Target, a DUF2288 domain-containing protein: MTNNNKLQPREPEDIRSRLLKERGPIDYLEVQKFFAKGVILVVDAQLDLVDVAEKVHADDTACIEEWINDKLVIRAHDEHAKKWLDNNSRFEAVTMMPWVLVQEINQDNDEKTQ

Starting antibody Fv, heavy and light variable domains: VH: QVQLVQSGAEVKKPGASVKVSCKASGYISTYSLIHWVRQAPGQRLEWMGWIDLGSDSTRYSQKFQDRVTITRDTSTTTAYMELSSLRSEDTAVYYCALYYLSPDDDGLVIWGQGTMVTVSS VL: DIVMTQSPDSLAVSLGERATINCKSSQSLEYADLGMQFLAWYQQKPGQPPNLLIYWADERASGVPDRFSGSGSGTDFTLTISSLQAEDVAVYYCHQDVTKPWTFGGGTKVEIK

Predicted structure:
Amino acid sequence: MTNNNKLQPREPEDIRSRLLKERGPIDYLEVQKFFAKGVILVVDAQLDLVDVAEKVHADDTACIEEWINDKLVIRAHDEHAKKWLDNNSRFEAVTMMPWVLVQEINQDNDEKTQ
Amino acid sequence: QVQLVQSGAEVKKPGASVKVSCKASGYISTYSLIHWVRQAPGQRLEWMGWIDLGSDSTRYSQKFQDRVTITRDTSTTTAYMELSSLRSEDTAVYYCALYYLSPDDDGLVIWGQGTMVTVSS
Amino acid sequence: DIVMTQSPDSLAVSLGERATINCKSSQSLEYADLGMQFLAWYQQKPGQPPNLLIYWADERASGVPDRFSGSGSGTDFTLTISSLQAEDVAVYYCHQDVTKPWTFGGGTKVEIK
């Protein structure tokens, strides 16, 4: 029901395994809400979304800064939001506070078979 | 709606250890971190480390890493901070704090009520 | 470690007057060149935990009266209480979360003149 799960007792797992389980599609309305908060990071398709989230979790700001300089990780802005509407974009996301990391799902890829 | 309830005040002798508990209740994101922060009387707040409640990953301040252990109970929403080899300068109020993100909530941090630890001979 | 320096150490202000608190950091608090300033302001009263007022330099936390406002970027930040109320008597701390360890300012005690 909510996008956040209630905290529950469970067996410990490494951060990567947890992130892989929690990665999933994000509702377009939630993308708009998080965009309004300024916390969306757009991750280029050549990067693994979970790899980026791991670096955020590890506080590896040097690595993050390198990706930002290379335009592989970008803080979302108004032109992104326009493009998303125009293209009817779809996303997978993972949360690593305070950031919501998103990666656009290519609609052409969804239509391609084998 | 989330509350953090900490264990009660403690009086310890130098060289002993103390273990402070922090129980979370209510709705919490699975991506939440529990931070531990202390404050000596009249002094500024000092960060000690955090634990990720989902993974048991921890990170410690370099100042405390040799003496602090942060754990959690896998069967409850309780985190623990244990500080060993206590000295008089470890006399402080110890806080746990929860950081989370919600689309509907502009407040991002919830603090426990604090646990006074007094180290005296 | 990022050193946080607050000024003044104490401040006495008449009811209804403006209080201004400054915080300087030894390094930029901008996260990874993304434009977001990881600077927060806390209010703390005796025997109580800190209470979040402002995050990301200028965003008011939920339930915080709009007489509290934050401004600044980079290394220089300001908390303003536009019209001091009796319940605003407290110690105020700035806090950075751009790198670990978290570091806090030394505090500014605000009193009624």

The site combined a hydrophobic patch (target Phe34, Val39, Met97, Pro98 and Trp99) with polar surroundings, including target Arg18, Glu22, Lys37, His57 and Asp59. Heavy CDR3 and light CDR1 and CDR2 covered the patch, while heavy CDR1 and CDR2 lay near target Arg18. Numbering is sequential along each chain and follows no antibody scheme. All complexes were modelled, and all binding outcomes were predicted rather than measured.

## Mutant 1: heavy Y27V + S55F

Heavy Tyr27 in CDR1 rested on target Asn4 and hydrogen-bonded to its backbone, while heavy Ser55 in CDR2 grazed target Pro12 through Asp14 and Arg18. The mutations severely compromised predicted affinity. No reliable pose emerged, so contacts could not explain the loss, and neither mutation could be singled out.

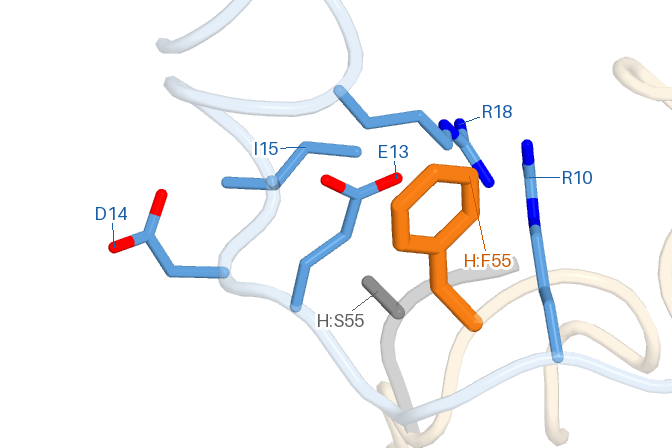
Heavy S55F overlaid on the earlier pose near target Glu13, Asp14 and Arg18, with the old side chain gray, the new one orange and target residues blue. Throughout, dashed lines are the polar contacts of just the one model drawn; some don't hold up in repeat predictions, and the text doesn't count them.

## Mutant 2: heavy D56N + S57A

In heavy CDR2, Asp56 skimmed target Pro12 and Ser57 had no stable partner. The predicted effect on binding was neutral, and the starting design was kept. Heavy Asn56 settled against target Pro12 and heavy Ala57 brushed target His57, apparently adding little.

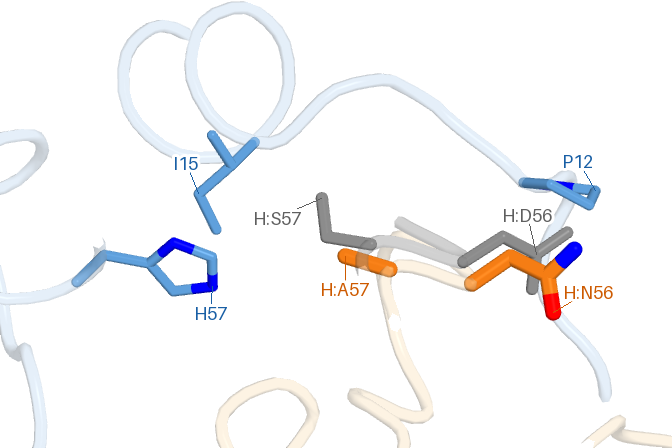
Heavy D56N + S57A beside target Pro12, Ile15 and His57.

## Mutant 3: heavy L53V + S102A

Heavy Leu53 made no lasting contact, whereas the backbone of heavy Ser102 in CDR3 hydrogen-bonded to target Lys37. Computed affinity was similar, so the starting design stayed. Neither new residue engaged the target, suggesting that this bond was dispensable.

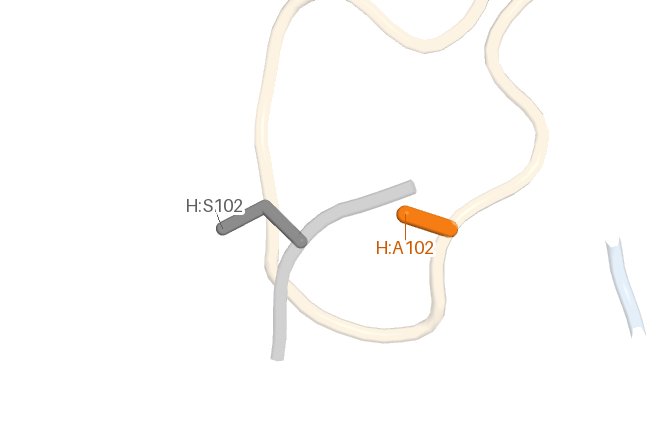
Heavy S102A, with the old binder overlaid on the new pose and no target residue close enough to draw.

## Mutant 4: heavy Y27F + S57D

These mutations removed the hydroxyl from heavy Tyr27, which bonded to target Asn4, and put an acid at the unengaged heavy Ser57. Predicted binding rose above the start, making this the best design so far. Heavy Phe27 leaned on target Asn5, heavy Asp57 lightly met target Ile15 and His57, and heavy Ser102 lost its bond. An acid may suit the nearby histidine, but either mutation could have supplied the gain.

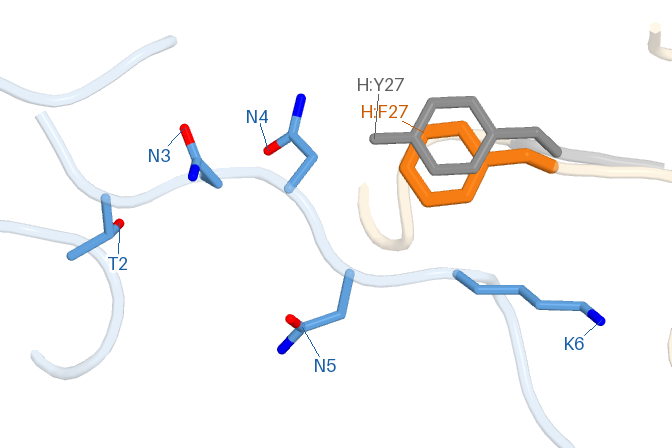
Heavy Y27F beside target Thr2 through Lys6.

## Mutant 5: heavy D56G + light L34D

Heavy Asp56 lay against target Pro12. Light Leu34 in CDR1 nestled among target Leu41, Ile68, Arg75 and Trp99, its backbone bonded to the arginine. In predicted binding, the mutant greatly underperformed the best design so far, and its pose was uncertain. Burying a carboxylate among largely hydrophobic neighbours was probably costly, although the glycine may have contributed.

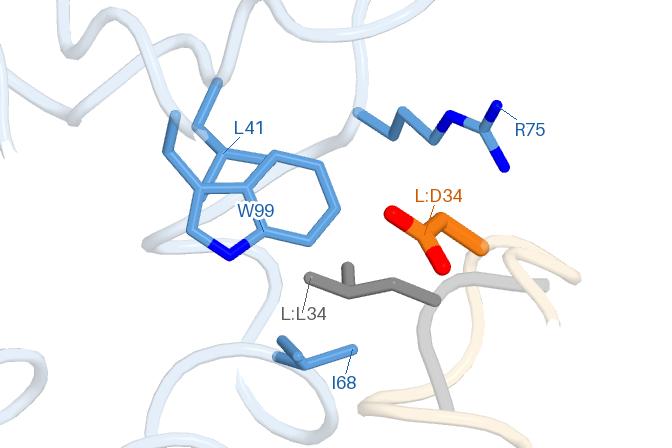
Light L34D overlaid on the earlier pose among target Leu41, Ile68, Arg75 and Trp99.

## Mutant 6: heavy S55N

Heavy Ser55 now rested against target Asp14. The mutation sharply reduced predicted affinity. The antibody shifted, heavy Asn55 only skirted target Pro12 through Ile15 and Arg18, and heavy Leu101 left target Phe34. The larger amide seemingly fitted poorly in this version of the loop.

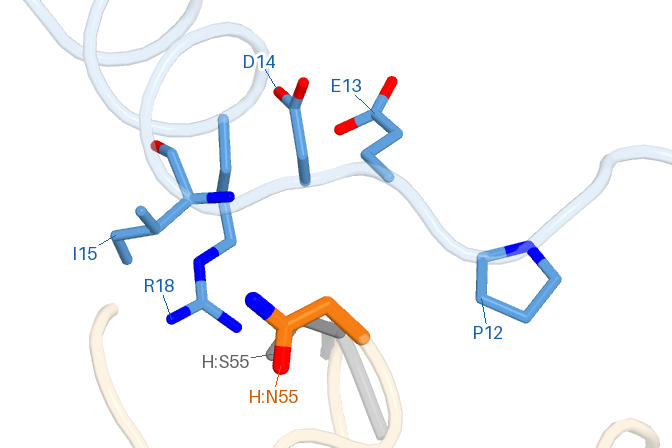
Heavy S55N near target Pro12 through Ile15 and Arg18.

## Mutant 7: heavy L33Y + D52Y

Heavy Leu33 in CDR1 had no regular partner, and heavy Asp52 in CDR2 formed a salt bridge with target Arg18. The binding prediction was favorable, and both mutations were carried forward. Heavy Tyr33 hydrogen-bonded to target His57 and touched Met97, while heavy Tyr52 covered target Ile15 and His57. Target Arg18 gained hydrogen bonds from heavy Thr30 and the heavy Gly54 backbone. Aromatic packing and these bonds together probably outweighed the lost salt bridge.

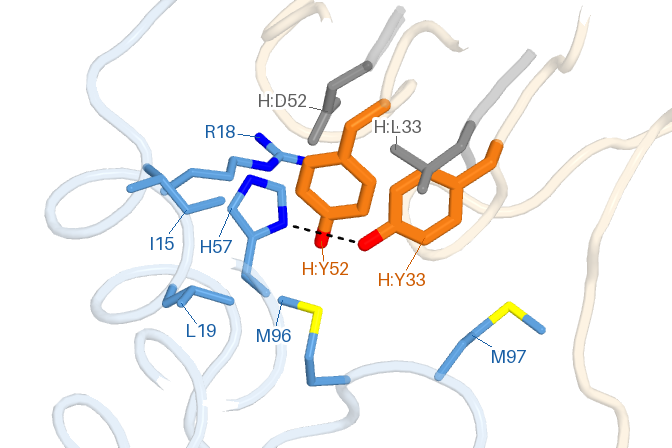
Heavy L33Y + D52Y with target Ile15, Arg18, His57, Met96 and Met97.

## Mutant 8: heavy Y99G + D106S

In heavy CDR3, Tyr99 pressed against target Met97 and Asp106 paired with target Lys37. Computed affinity was far lower than for the best design so far, with no dependable pose. Removing both a ring and a complementary charge likely undermined the loop's hold.

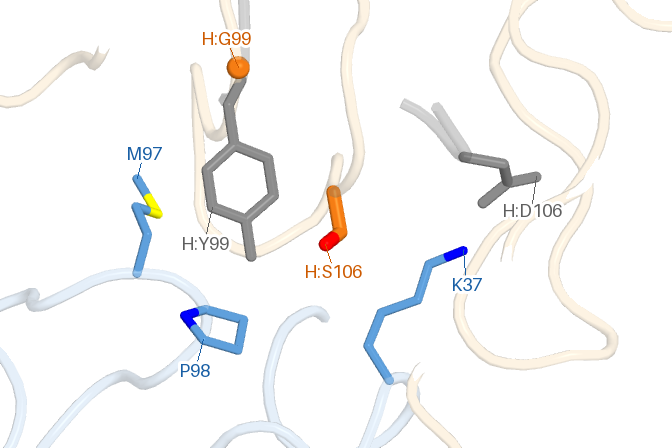
Heavy Y99G + D106S with target Lys37, Met97 and Pro98.

## Mutant 9: heavy S55W

Heavy Ser55 now contacted target Glu13 and Arg18, bonding backbone to backbone with the glutamate. Predicted binding was level with the best design so far, and the mutation was not kept. Heavy Trp55 spread across target Arg18, Leu19 and Glu22, but heavy Thr30 and Tyr33 lost their bonds to target Arg18 and His57. Gains and losses apparently cancelled, and bulk itself was tolerated here.

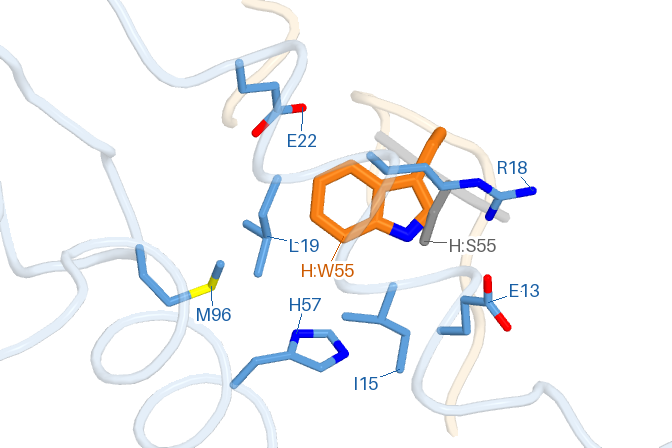
Heavy S55W beside target Glu13, Arg18, Leu19 and Glu22.

## Mutant 10: heavy S55N

Asparagine again replaced heavy Ser55, which this time lay against target Glu13 and Arg18. Its modelled binding outperformed the best design so far, and it was adopted. Heavy Asn55 kept both neighbours and bonded through its side chain to the target Glu13 backbone, although heavy Tyr33 lost its bond to target His57. Only heavy L33Y + D52Y distinguished this from mutant 6, so those tyrosines probably positioned the loop where the amide could help.

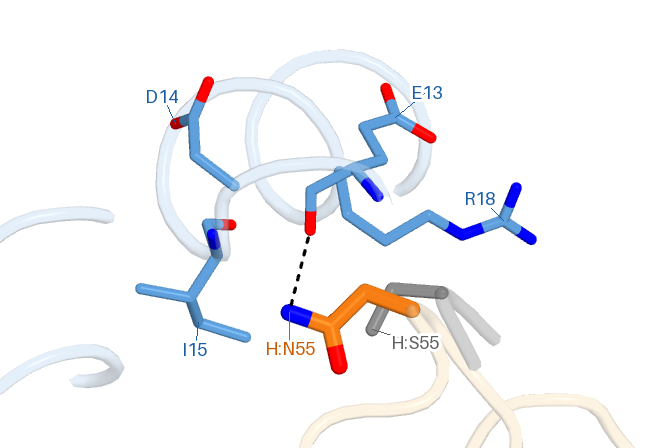
Heavy S55N beside target Glu13, Asp14, Ile15 and Arg18.

## Mutant 11: heavy G54Y

Heavy Gly54 in CDR2 held target Arg18 through a backbone hydrogen bond. The mutation badly weakened predicted affinity. Heavy Tyr54 bonded to target Glu13 and the Arg18 backbone, but heavy Thr30 lost its bonds to target Arg18 and Glu22. The ring seemingly displaced more useful contacts than it made.

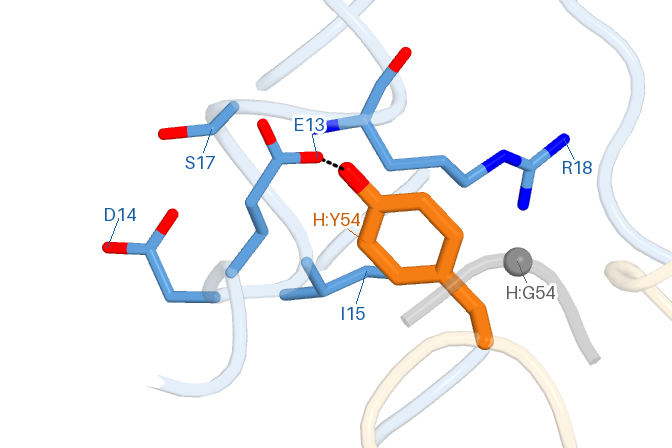
Heavy G54Y near target Glu13, Ser17 and Arg18.

## Mutant 12: heavy Y31F + light D33Y

Heavy Tyr31 touched target Thr95, and light Asp33 sat against the similarly charged target Glu65. The binding prediction was strongly unfavorable. The antibody moved, neither new ring found a steady partner, and heavy Thr30 left target Arg18. Any relief of repulsion was apparently outweighed, whether by the missing hydroxyl or the added bulk.

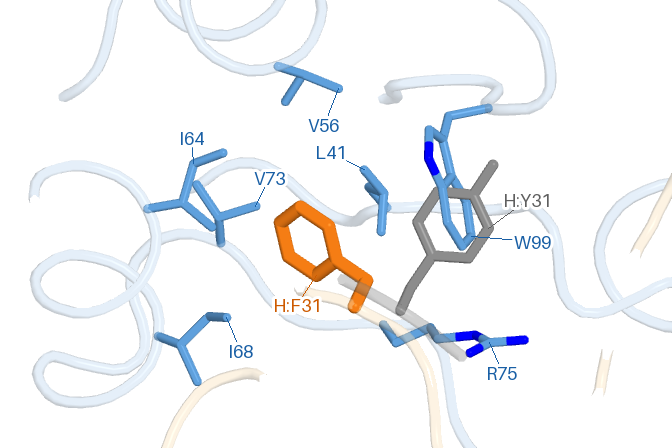
Heavy Y31F, with the old binder overlaid on the new pose and target Leu41, Ile68, Arg75 and Trp99 drawn.

## Mutant 13: heavy G54D

An acid replaced heavy Gly54, whose backbone bonded to target Arg18. Expected affinity was lower than for the best design so far. Heavy Asp54 kept that bond and added a salt bridge to the arginine, but approached target Glu22, and heavy Thr30 again lost both partners. Repulsion and those losses likely cost more than the bridge returned.

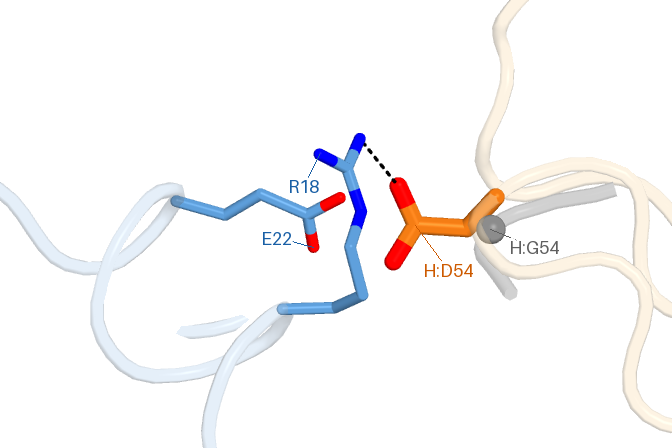
Heavy G54D with target Arg18 and Glu22.

## Mutant 14: light P101R

Light Pro101 in CDR3 had no persistent target contact. Predicted binding placed the mutant above the best design so far, which it replaced. Light Arg101 only brushed target Asp59, which lost its salt bridge to heavy Arg59. Meanwhile heavy Tyr33 regained target His57 and reached Met96, and light Asp33 no longer crowded target Glu65. The benefit may therefore have been largely indirect.

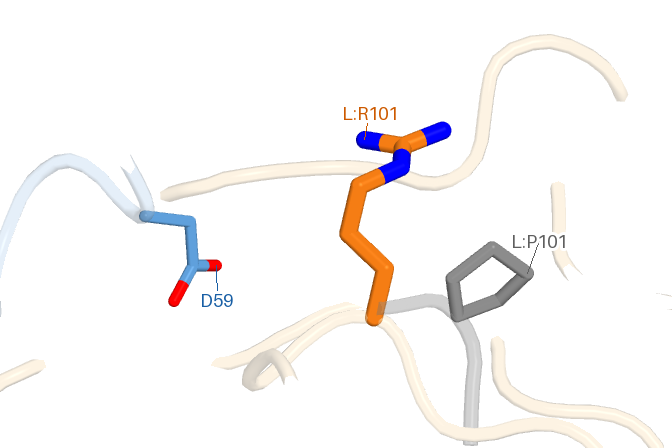
Light P101R near target Asp59.

## Mutant 15: heavy Y33S + N55S

Heavy Tyr33 contacted target His57, Met96 and Met97, and heavy Asn55 engaged target Glu13 and Arg18. The mutant's computed binding fell short of the best design so far. Heavy Ser33 made no stable contact, and heavy Ser55 touched target Ile15 instead. The serines were probably too short to replace the lost side-chain interactions.

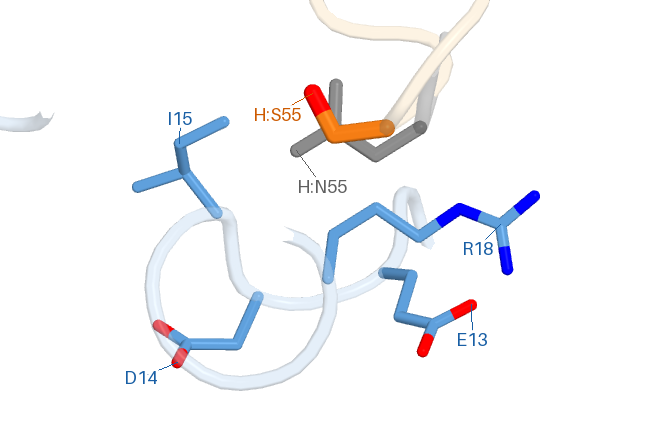
Heavy N55S near target Glu13, Asp14, Ile15 and Arg18.

## Mutant 16: light A32R

Light Ala32 in CDR1 sat against target Ile68. The mutation cut predicted affinity steeply. Light Arg32 formed a salt bridge with target Asp59 and a hydrogen bond with target Thr61, yet heavy Thr30 and Tyr33 lost target Arg18 and His57. Accommodating the long side chain may have pulled the heavy chain out of alignment.

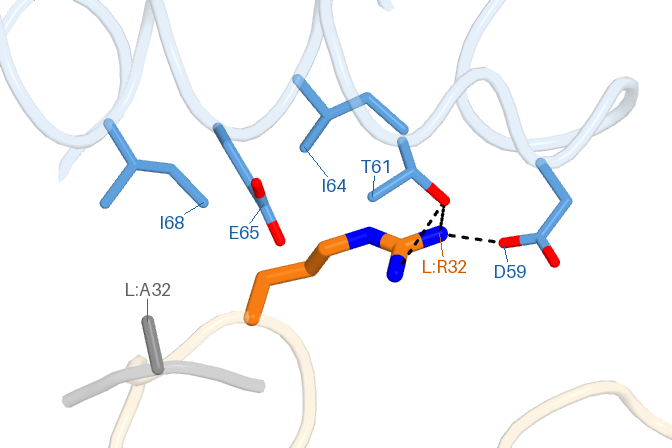
Light A32R near target Asp59, Thr61, Glu65 and Ile68, with the old binder overlaid on the new pose.

## Mutant 17: heavy G54R + D57N

The heavy Gly54 backbone bonded to target Arg18, and heavy Asp57 to target His57. The predicted effect on binding was highly unfavorable. In an altered pose, heavy Arg54 met target Glu22, heavy Asn57 bonded to target Arg18, and heavy Thr30 lost both. This resembled the other glycine replacements, though losing the acid may also have mattered.

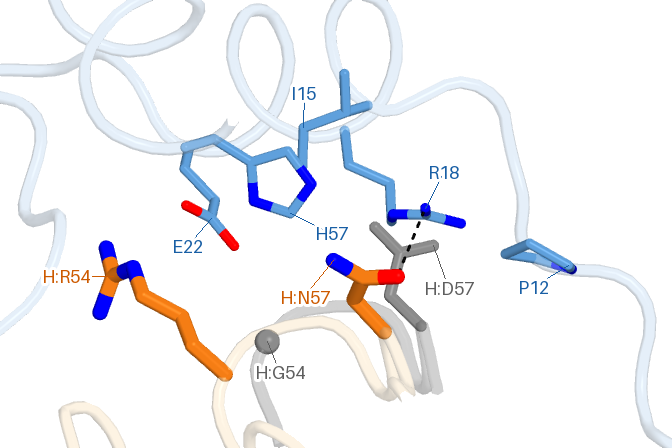
Heavy G54R + D57N near target Arg18, Glu22 and His57, with the old binder overlaid on the new pose.

## The final design and what the target favored

The best design overall: VH: QVQLVQSGAEVKKPGASVKVSCKASGFISTYSYIHWVRQAPGQRLEWMGWIYLGNDDTRYSQKFQDRVTITRDTSTTTAYMELSSLRSEDTAVYYCALYYLSPDDDGLVIWGQGTMVTVSS VL: DIVMTQSPDSLAVSLGERATINCKSSQSLEYADLGMQFLAWYQQKPGQPPNLLIYWADERASGVPDRFSGSGSGTDFTLTISSLQAEDVAVYYCHQDVTKRWTFGGGTKVEIK

It carried heavy Y27F + L33Y + D52Y + S55N + S57D and light P101R. Its interface was modelled with confidence, and its predicted binding was far better than the start's.

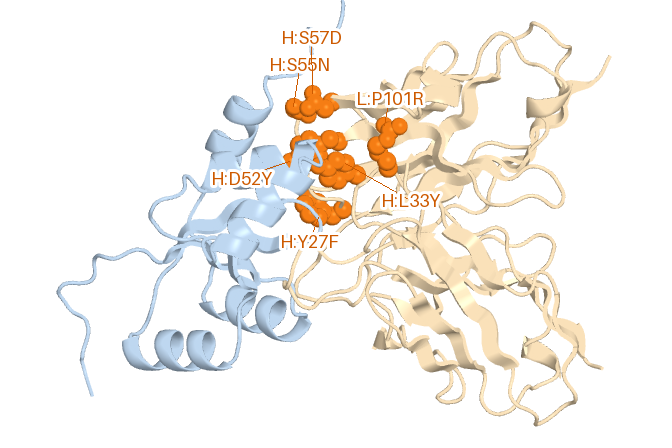
The final complex, with the target pale blue, the antibody pale orange and mutated side chains as orange spheres.

The predictions favored hydrophobic cover over the target's patch: heavy Tyr99 and Leu101 on target Met97, and light Leu34, Met36 and Phe38 around target Trp99. Alongside it, they favored tyrosines together at heavy 33 and 52 against target His57 and, only once those were present, asparagine at heavy 55. Complementary charges lined the edges, with heavy Asp104 and Asp106 meeting target Lys33 and Lys37, and light Lys100 and Arg101 near target Asp59.

Small residues fared best at heavy Gly54 and light Ala32, probably because they let heavy Thr30 keep its bond to target Arg18. The predictions disfavored enlarging either, even to gain a salt bridge. On the less certain evidence of paired mutations, they also argued against a charge at light 34 and against trimming heavy Tyr99 and Asp106.